# Designing a minibinder against a bleomycin resistance protein

The target was a bleomycin resistance protein from the FCB group.

Target sequence: MERAYPILRIDDYEEAKSYYIEFLGFKIDFEWRHAEDFPVYMGVSRGGLALHLSEHLGEPAGRPGAVQLQVENVLDIYEELKSKKSDMTEELIEQAWGSTELKLKDPFENQLTFTSSTPK

Starting binder sequence: SRELMERILAALAGEVDFETMSPRDIALRLFERYAMYASQQGMKITEEDQEEFSRLLDAFFERKREEKRAQ

Predicted starting complex, target first:
């Protein structure tokens, strides 16, 4: 089975933990920082979803990442996130081609799109 | 493992440029390659692995500084 590990740029360790772990429900598989003033590199996962997060301290702004994350039922993701943040403005979008999507932007401008097939 | 880490450091020694890359950039580049390989192999990156990588990276930086002074 082939697998990919998208690498997303983050700018702050605590903000990344708050968003990915506490809000999105990922778990930390590993995290590494060479020394106190060095950036962190993290592996995070949720079910079959896996990402690496690479901290770029004080670097010029890079291009934000974009990933599509296929899940079994994006409505379940939406309800979970809405229950955690009731003022969440992102909404489920049913696309004409039969996909339902939830598009999120993390604190570092990375775009995460959760998708699943729209039930008939 | 320590042997995998040493092979990555040796293979990438010619690809990192201490004149144009900060120690922070070098550290991220090298660990990224290690972490991607470990993940591909289904290997867990333990706290002991993390500490060992840091020790090897420190030794790598020290060798590069000594090589520069020895010309």
């Amino acid at each position: 089975m082939e697998r990919a590990y998208p690498i997303l740029r983050i700018d702050d360790y605590e903000e990344a933990k708050s968003y990915y772990i506490e809000f999105l429900g990922f778990k930390i598989d590993f995290e590494w920082r060479h020394a106190e003033d060095f950036p962190v590199y993290m592996g995070v996962s949720r079910g079959g979803l896996a990402l690496h997060l690479s901290e770029h301290l004080g670097e010029p702004a890079g291009r934000p990442g974009a990933v599509q994350l296929q899940v079994e039922n994006v409505l379940d993701i939406y309800e979970e996130l809405k229950s955690k943040k009731s003022d969440m403005t992102e909404e489920l979008i049913e696309q004409a081609w039969g996909s339902t999507e939830l598009k999120l932007k993390d604190p570092f401008e990375n775009q995460l799109t959760f998708t699943s097939s729209t039930p008939k | 493992s320590r042997e995998l880490m040493e092979r990555i450091l040796a293979a990438l020694a010619g690809e990192v440029d201490f004149e144009t890359m900060s120690p922070r950039d070098i550290a991220l580049r090298l660990f990224e390659r290690y972490a991607m390989y470990a993940s591909q192999q289904g290997m867990k990156i333990t706290e002991e692995d993390q500490e060992e990588f840091s020790r090897l990276l420190d030794a790598f930086f020290e060798r590069k500084r000594e090589e520069k002074r020895a010309q």

Nothing was measured in a lab: every structure and every effect on binding was computed.

## Helix 2 and the target's aromatic strands

The first mutant was E32->N/I45->K. Binder E32, in helix 2, lay against target I7 and Y41, while I45, in a binder loop, touched target F30. Predicted affinity fell far below that of the starting design, and the model could not place the mutant reliably. Asparagine has less reach than glutamate, and lysine brings a charge to a nonpolar contact, so either replacement could have been responsible.

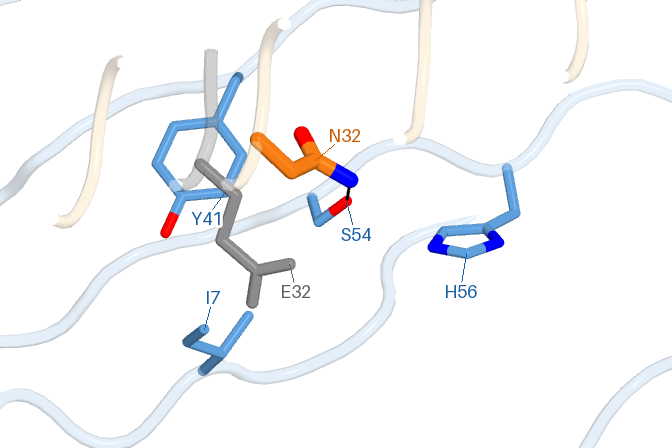
E32->N near target I7, Y41, S54 and H56, with the old side chain gray, the new one orange and target residues blue. Each close-up shows one of several predicted models, with close polar atoms joined by dashes; a bond that most other predictions lack is treated as absent in the text.

Next came F31->L/L57->T. Binder F31 met three target aromatics, F30, W32 and Y41, and L57 in helix 3 rested on target W32 and H34. The binder became weaker in the prediction, with no dependable pose. Both replacements shrank nonpolar side chains, perhaps leaving W32 less well covered.

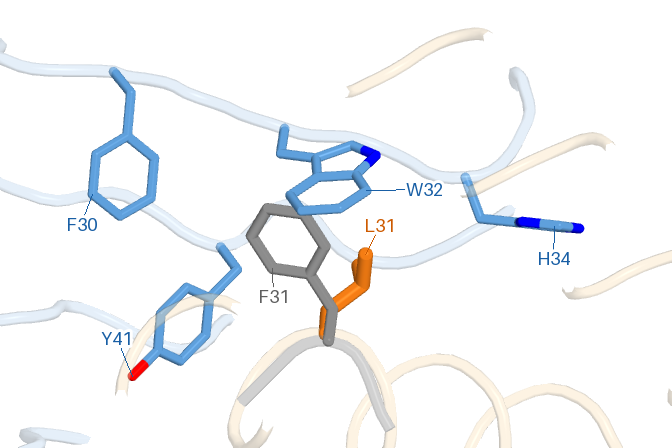
F31->L with target F30, W32, H34 and Y41.

L28->M/F31->M changed that same phenylalanine along with binder L28, which sat against target P39 and Y41. This mutant was predicted to bind worse, and its contacts were unresolved. Methionine is hydrophobic but flexible, and two of them may have fitted the target's rings less firmly than a branched chain and a flat ring.

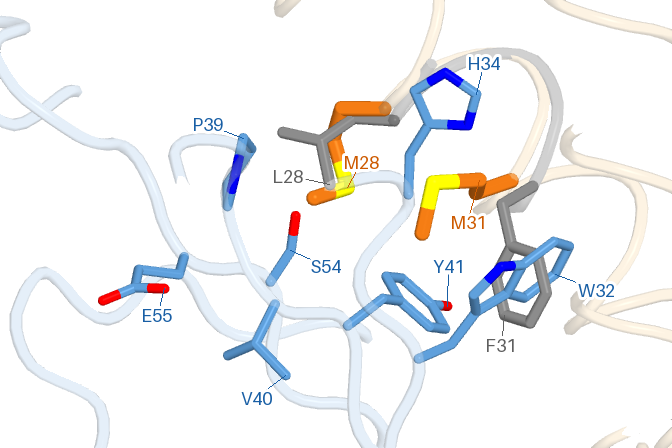
L28->M/F31->M with target residues including W32, P39 and Y41.

In L28->H/Q50->Y, the leucine on target P39 and Y41 changed together with Q50 of helix 3, which touched target W32 and shared a backbone hydrogen bond with it. Computed affinity stood far below that of the best design so far, still the starting one. No reliable complex emerged. A polar imidazole may have suited the P39 patch poorly, or tyrosine may have crowded W32.

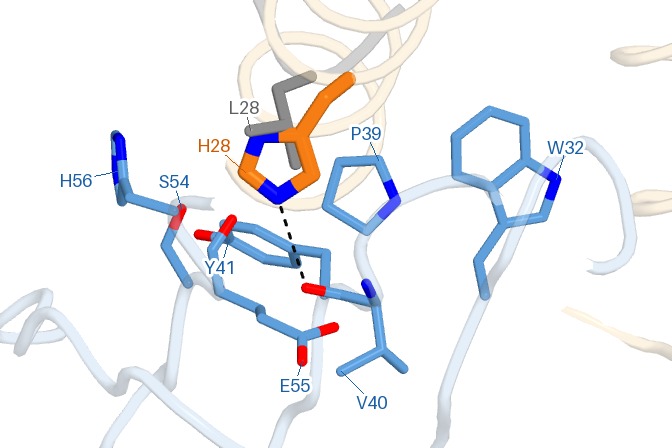
L28->H with target P39, V40, Y41 and their neighbours.

A27->P/A35->V replaced two helix 2 alanines, the first touching target W32 and F38, the second target F30 and Y41. The result was a weaker predicted binder of uncertain placement. Proline lacks the amide hydrogen that helices use for hydrogen bonding, and beta-branched valine is a poorer helix former than alanine, so the helix itself may have suffered.

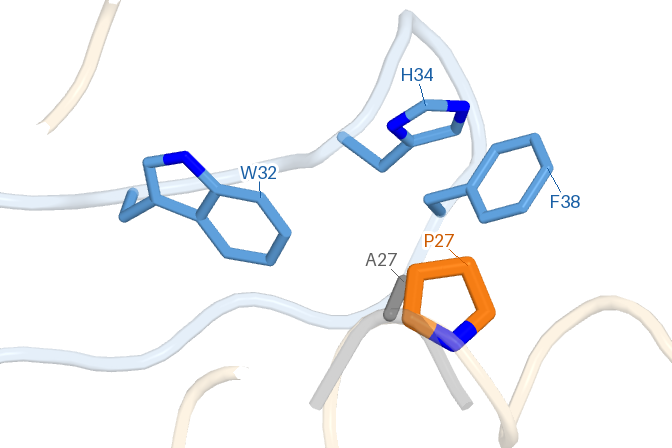
A27->P beside target W32, H34 and F38.

## The target's D37 loop and the length of helix 2

R24->E/D25->S altered two charges. Binder R24 formed a salt bridge with target D37, hydrogen-bonded to its backbone and lay on F38 and P39, while binder D25 sat near the like-charged target E59. The mutant was predicted to bind about as well as before. E24 kept the F38 and P39 contacts but lost both links to D37, and S25 made no lasting contact. Further along, binder M36 lost touch with target Y5 and H52. Either the salt bridge mattered little or relief of the repulsion offset its loss. Neither replacement was kept.

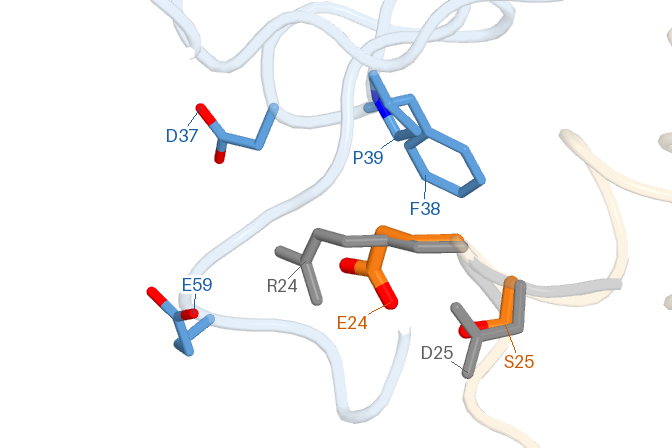
R24->E/D25->S with target D37, F38, P39 and E59.

E32->I/I45->W returned to the binder residues lying on target I7 and Y41 and on target F30, respectively. Modelled affinity dropped below that of the best design so far, and the binding mode was unclear. Extra hydrophobicity was apparently not enough: isoleucine branches close to the backbone, and tryptophan may have been too large for the loop position.

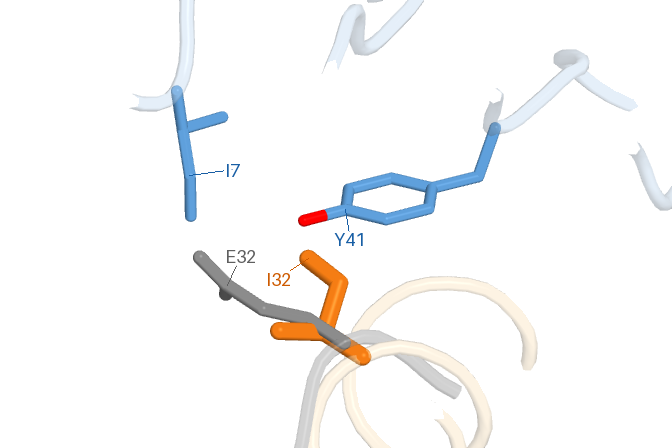
E32->I beside target I7 and Y41.

R24->N/S39->T paired the arginine at target D37 with binder S39, which touched target Y5, shared a backbone hydrogen bond with it and also hydrogen-bonded to target H52. The binder became weaker by prediction and had no trustworthy pose. Since R24 had already been replaced without a net penalty, suspicion fell on threonine's extra methyl group, though this pair could not establish that.

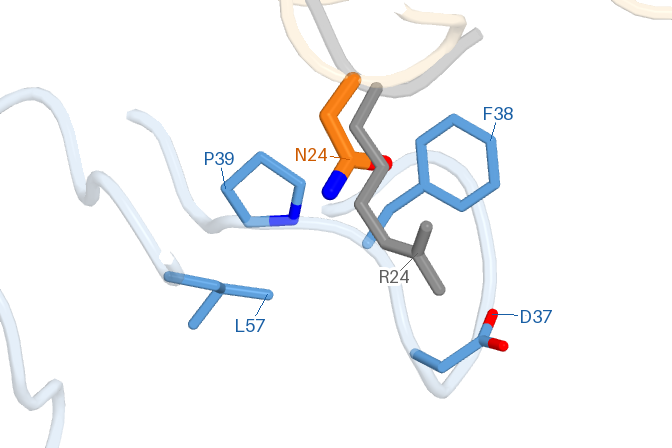
R24->N with target D37, F38, P39 and L57.

L28->F/A35->Y put rings at two binder positions flanking target Y41, where L28 also touched P39 and A35 also touched F30. This mutant was predicted to bind far worse and could not be positioned with confidence. Crowding was a plausible cause, particularly where a tyrosine had to fit in place of a single methyl group.

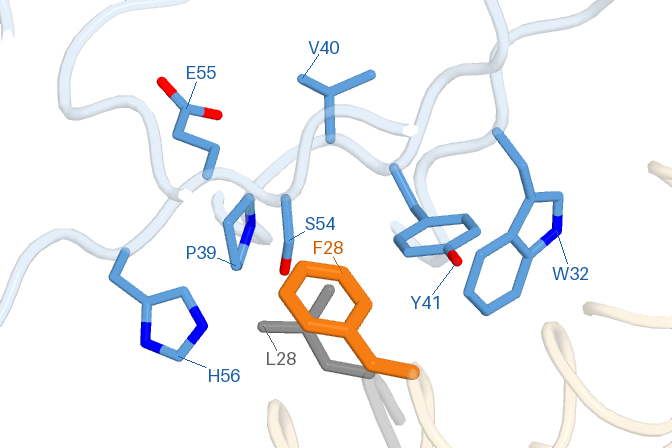
L28->F with target residues including W32, P39 and Y41.

D25->Y/F31->Y removed the binder's acid near target E59 and added a hydroxyl to the ring contacting target F30, W32 and Y41. Predicted affinity stood level with that of the best design so far. Y31 kept all three aromatic partners, probably because the ring's shape was preserved, and Y25 only grazed E59. Binder R24 gained packing against target D37, and binder Q50 traded its backbone hydrogen bond with W32 for a bond to the backbone of target E31. The pair was not carried forward.

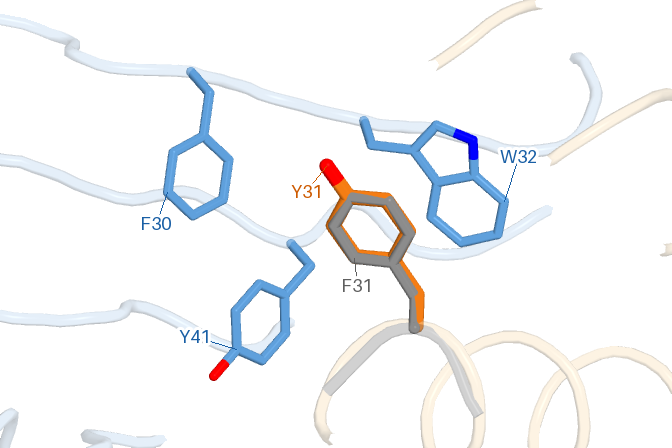
F31->Y among target F30, W32 and Y41.

## Helix 3, the binder loop and the rim of the interface

I45->M/F53->I changed the binder's loop contact with target F30 and a helix 3 contact with target W32. The binder became far weaker in the model, leaving no reliable contacts to inspect. Losing the ring against W32 could explain this, as could a looser fit of methionine against F30.

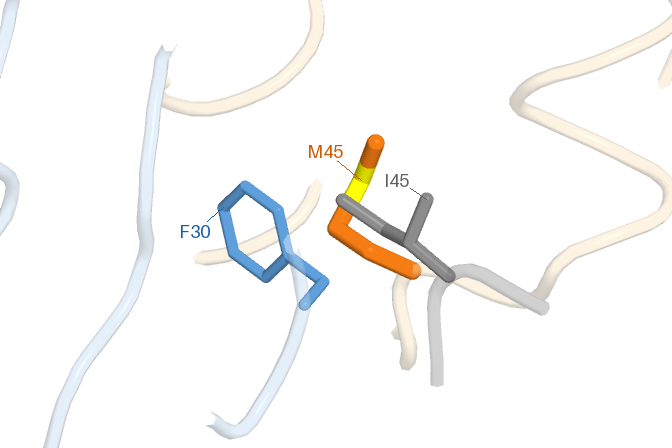
I45->M beside target F30.

F31->W/S54->A enlarged the binder ring among target F30, W32 and Y41 and removed the helix 3 hydroxyl that hydrogen-bonded to W32. The mutant was predicted to bind worse, with its position left uncertain. An indole may have exceeded the room available to phenylalanine or tyrosine, and alanine's side chain cannot form the serine's bond.

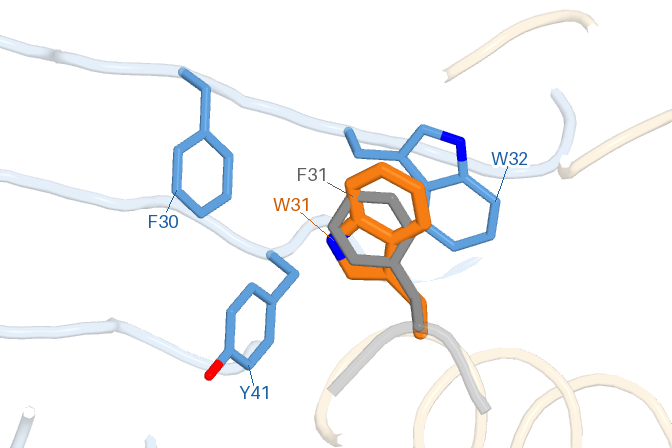
F31->W among target F30, W32 and Y41.

S39->L/S54->L replaced two binder serines, one bonded to target Y5 and H52, the other to target W32. Computed affinity stood far below that of the best design so far, and no convincing complex formed. Each leucine removed a hydroxyl and added bulk, probably a poor exchange at close polar contacts.

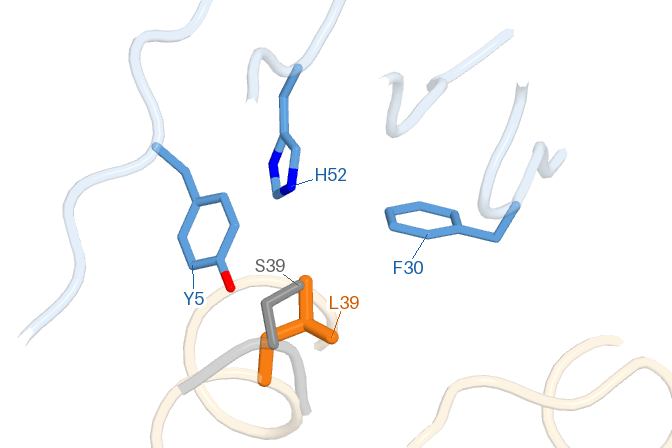
S39->L with target Y5, F30 and H52.

In P23->Q/L57->Y, the proline at the start of helix 2 had rested on target F38, and the leucine on target W32 and H34. The binder became a weaker one in the prediction, without a settled pose. Glutamine gave up a compact, rigid contact, and tyrosine may have overfilled the leucine's space, but the two effects could not be separated.

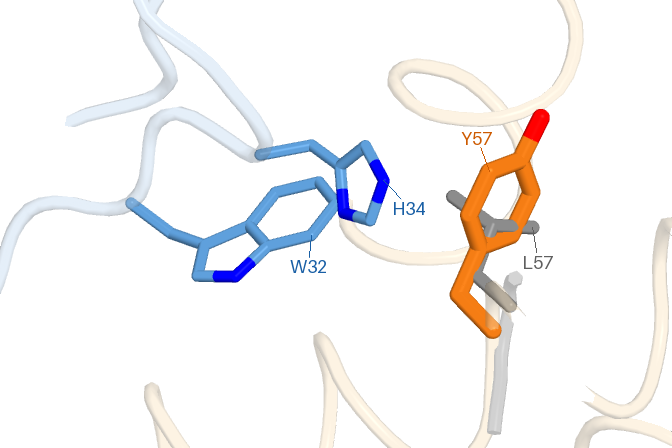
L57->Y beside target W32 and H34.

S39->V/S54->Y revisited the binder serines facing target Y5 and H52 and target W32. This mutant was predicted to bind worse, and its contacts could not be trusted. Valine has no hydroxyl, and tyrosine holds its hydroxyl much farther from the backbone, so the short hydrogen-bonding geometry was probably lost at both sites.

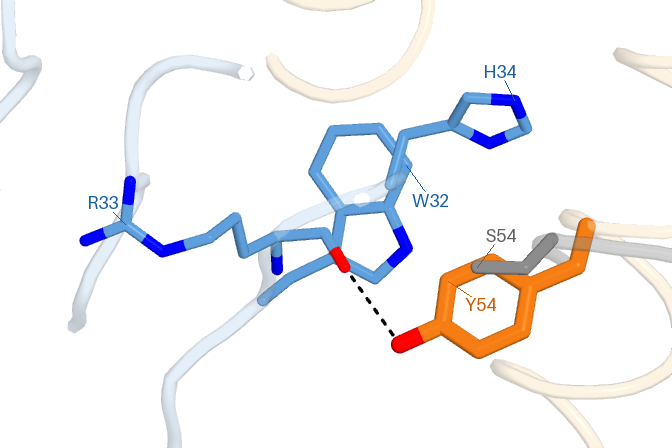
S54->Y with target W32, R33 and H34.

A27->S/S54->L made the binder's contact with target W32 and F38 more polar, and its hydrogen-bonding partner for W32 nonpolar. Modelled affinity fell far below that of the best design so far, with no reliable placement. Both mutants containing L54 had now fared very poorly, suggesting that leucine did not suit this site, although it was never tested alone.

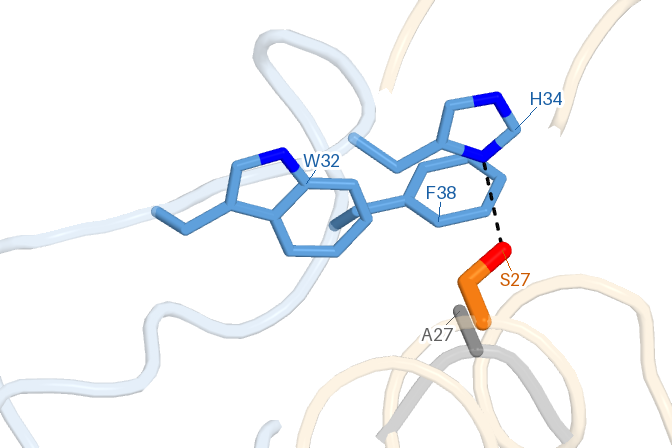
A27->S beside target W32, H34 and F38.

R24->L/S39->A removed the binder's salt bridge to target D37 and the hydroxyl near target Y5 and H52. The binder became weaker by prediction, and its pose was again doubtful. Alanine could hardly have crowded the site, so a lost hydrogen bond to H52 was a likelier cause, with a possible contribution from position 24.

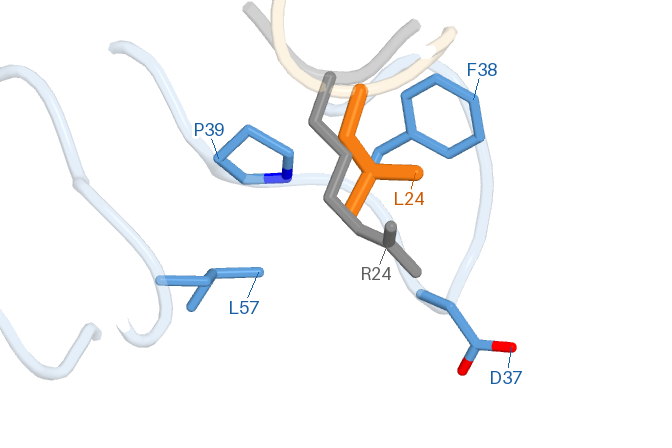
R24->L with target D37, F38, P39 and L57.

## The target's strand backbones and Y41

M36->Q/Q50->N changed a helix 2 methionine lying on target Y5, I7 and H52, and shortened the helix 3 glutamine that touched target W32 and shared a backbone hydrogen bond with it. This mutant was predicted to bind far better and became the best design so far. Q36 still lay against I7 and H52, and now hydrogen-bonded to H52 and to the backbone of Y5. N50 kept both W32 interactions and added a hydrogen bond to the backbone of target E31.

Glutamine has roughly methionine's reach but ends in an amide that can donate and accept hydrogen bonds, which probably suited this partly polar patch. The E31 bond had also appeared in D25->Y/F31->Y without a net gain, hinting that Q36 mattered, but neither replacement was isolated.

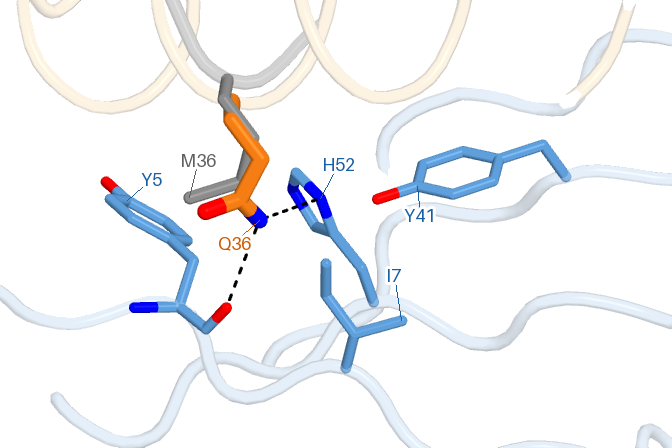
M36->Q with target Y5, I7, Y41 and H52.

On that background, L28->I/F31->Y altered the binder's contact with target P39 and Y41 and its ring among target F30, W32 and Y41. Predicted affinity rose above that of the best design so far, and both replacements were kept. I28 and Y31 touched the same residues as their predecessors, so the contacts did not explain the gain. A subtly better fit was possible, but Y31 had earlier been part of a neutral pair on a different background, and neither replacement could be credited alone.

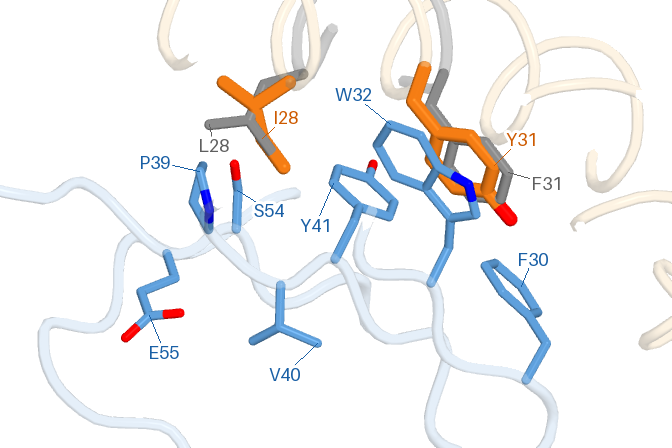
L28->I/F31->Y with target residues including F30, W32, P39 and Y41.

## The complete interface

The best design overall carried L28->I/F31->Y/M36->Q/Q50->N. It had a confidently modelled interface and was predicted to bind far better than the starting design.

Final binder sequence: SRELMERILAALAGEVDFETMSPRDIAIRLYERYAQYASQQGMKITEEDNEEFSRLLDAFFERKREEKRAQ

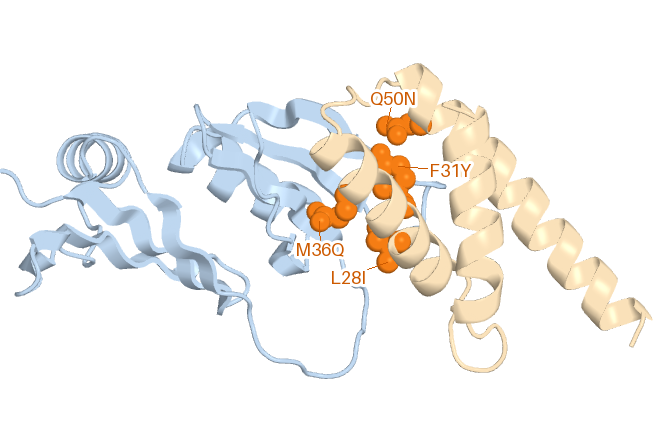
The whole final complex, with the target pale blue, the binder pale orange and side chains that differ from the start as orange spheres.

Every mutant changed two residues, so preferences at single positions remained inferences. The predictions favored a closely fitted cover over target F30, W32 and Y41: tyrosine or phenylalanine at binder position 31, isoleucine or leucine at 28, and a small alanine at 35. Binder I45, F53 and L57 completed that cover, with E32 lying on target I7 and Y41, and P23 and A27 on target F38.

Around it, the predictions favored polar side chains of the right length: Q36 and S39 toward target Y5 and H52, N50 toward the backbone of target E31, and S54 toward W32 and H34, with binder D58 also bonding to H34. Binder R24 retained its salt bridge to target D37, although the charges at 24 and 25 could be changed together at no clear predicted cost.

The predictions argued against replacing the serines at 39 and 54, proline at 27, larger side chains at 35, and a non-aromatic or oversized residue at 31. Overall, they favored keeping the size and shape of the nonpolar contacts while adding hydrogen bonds to the target's backbone and H52.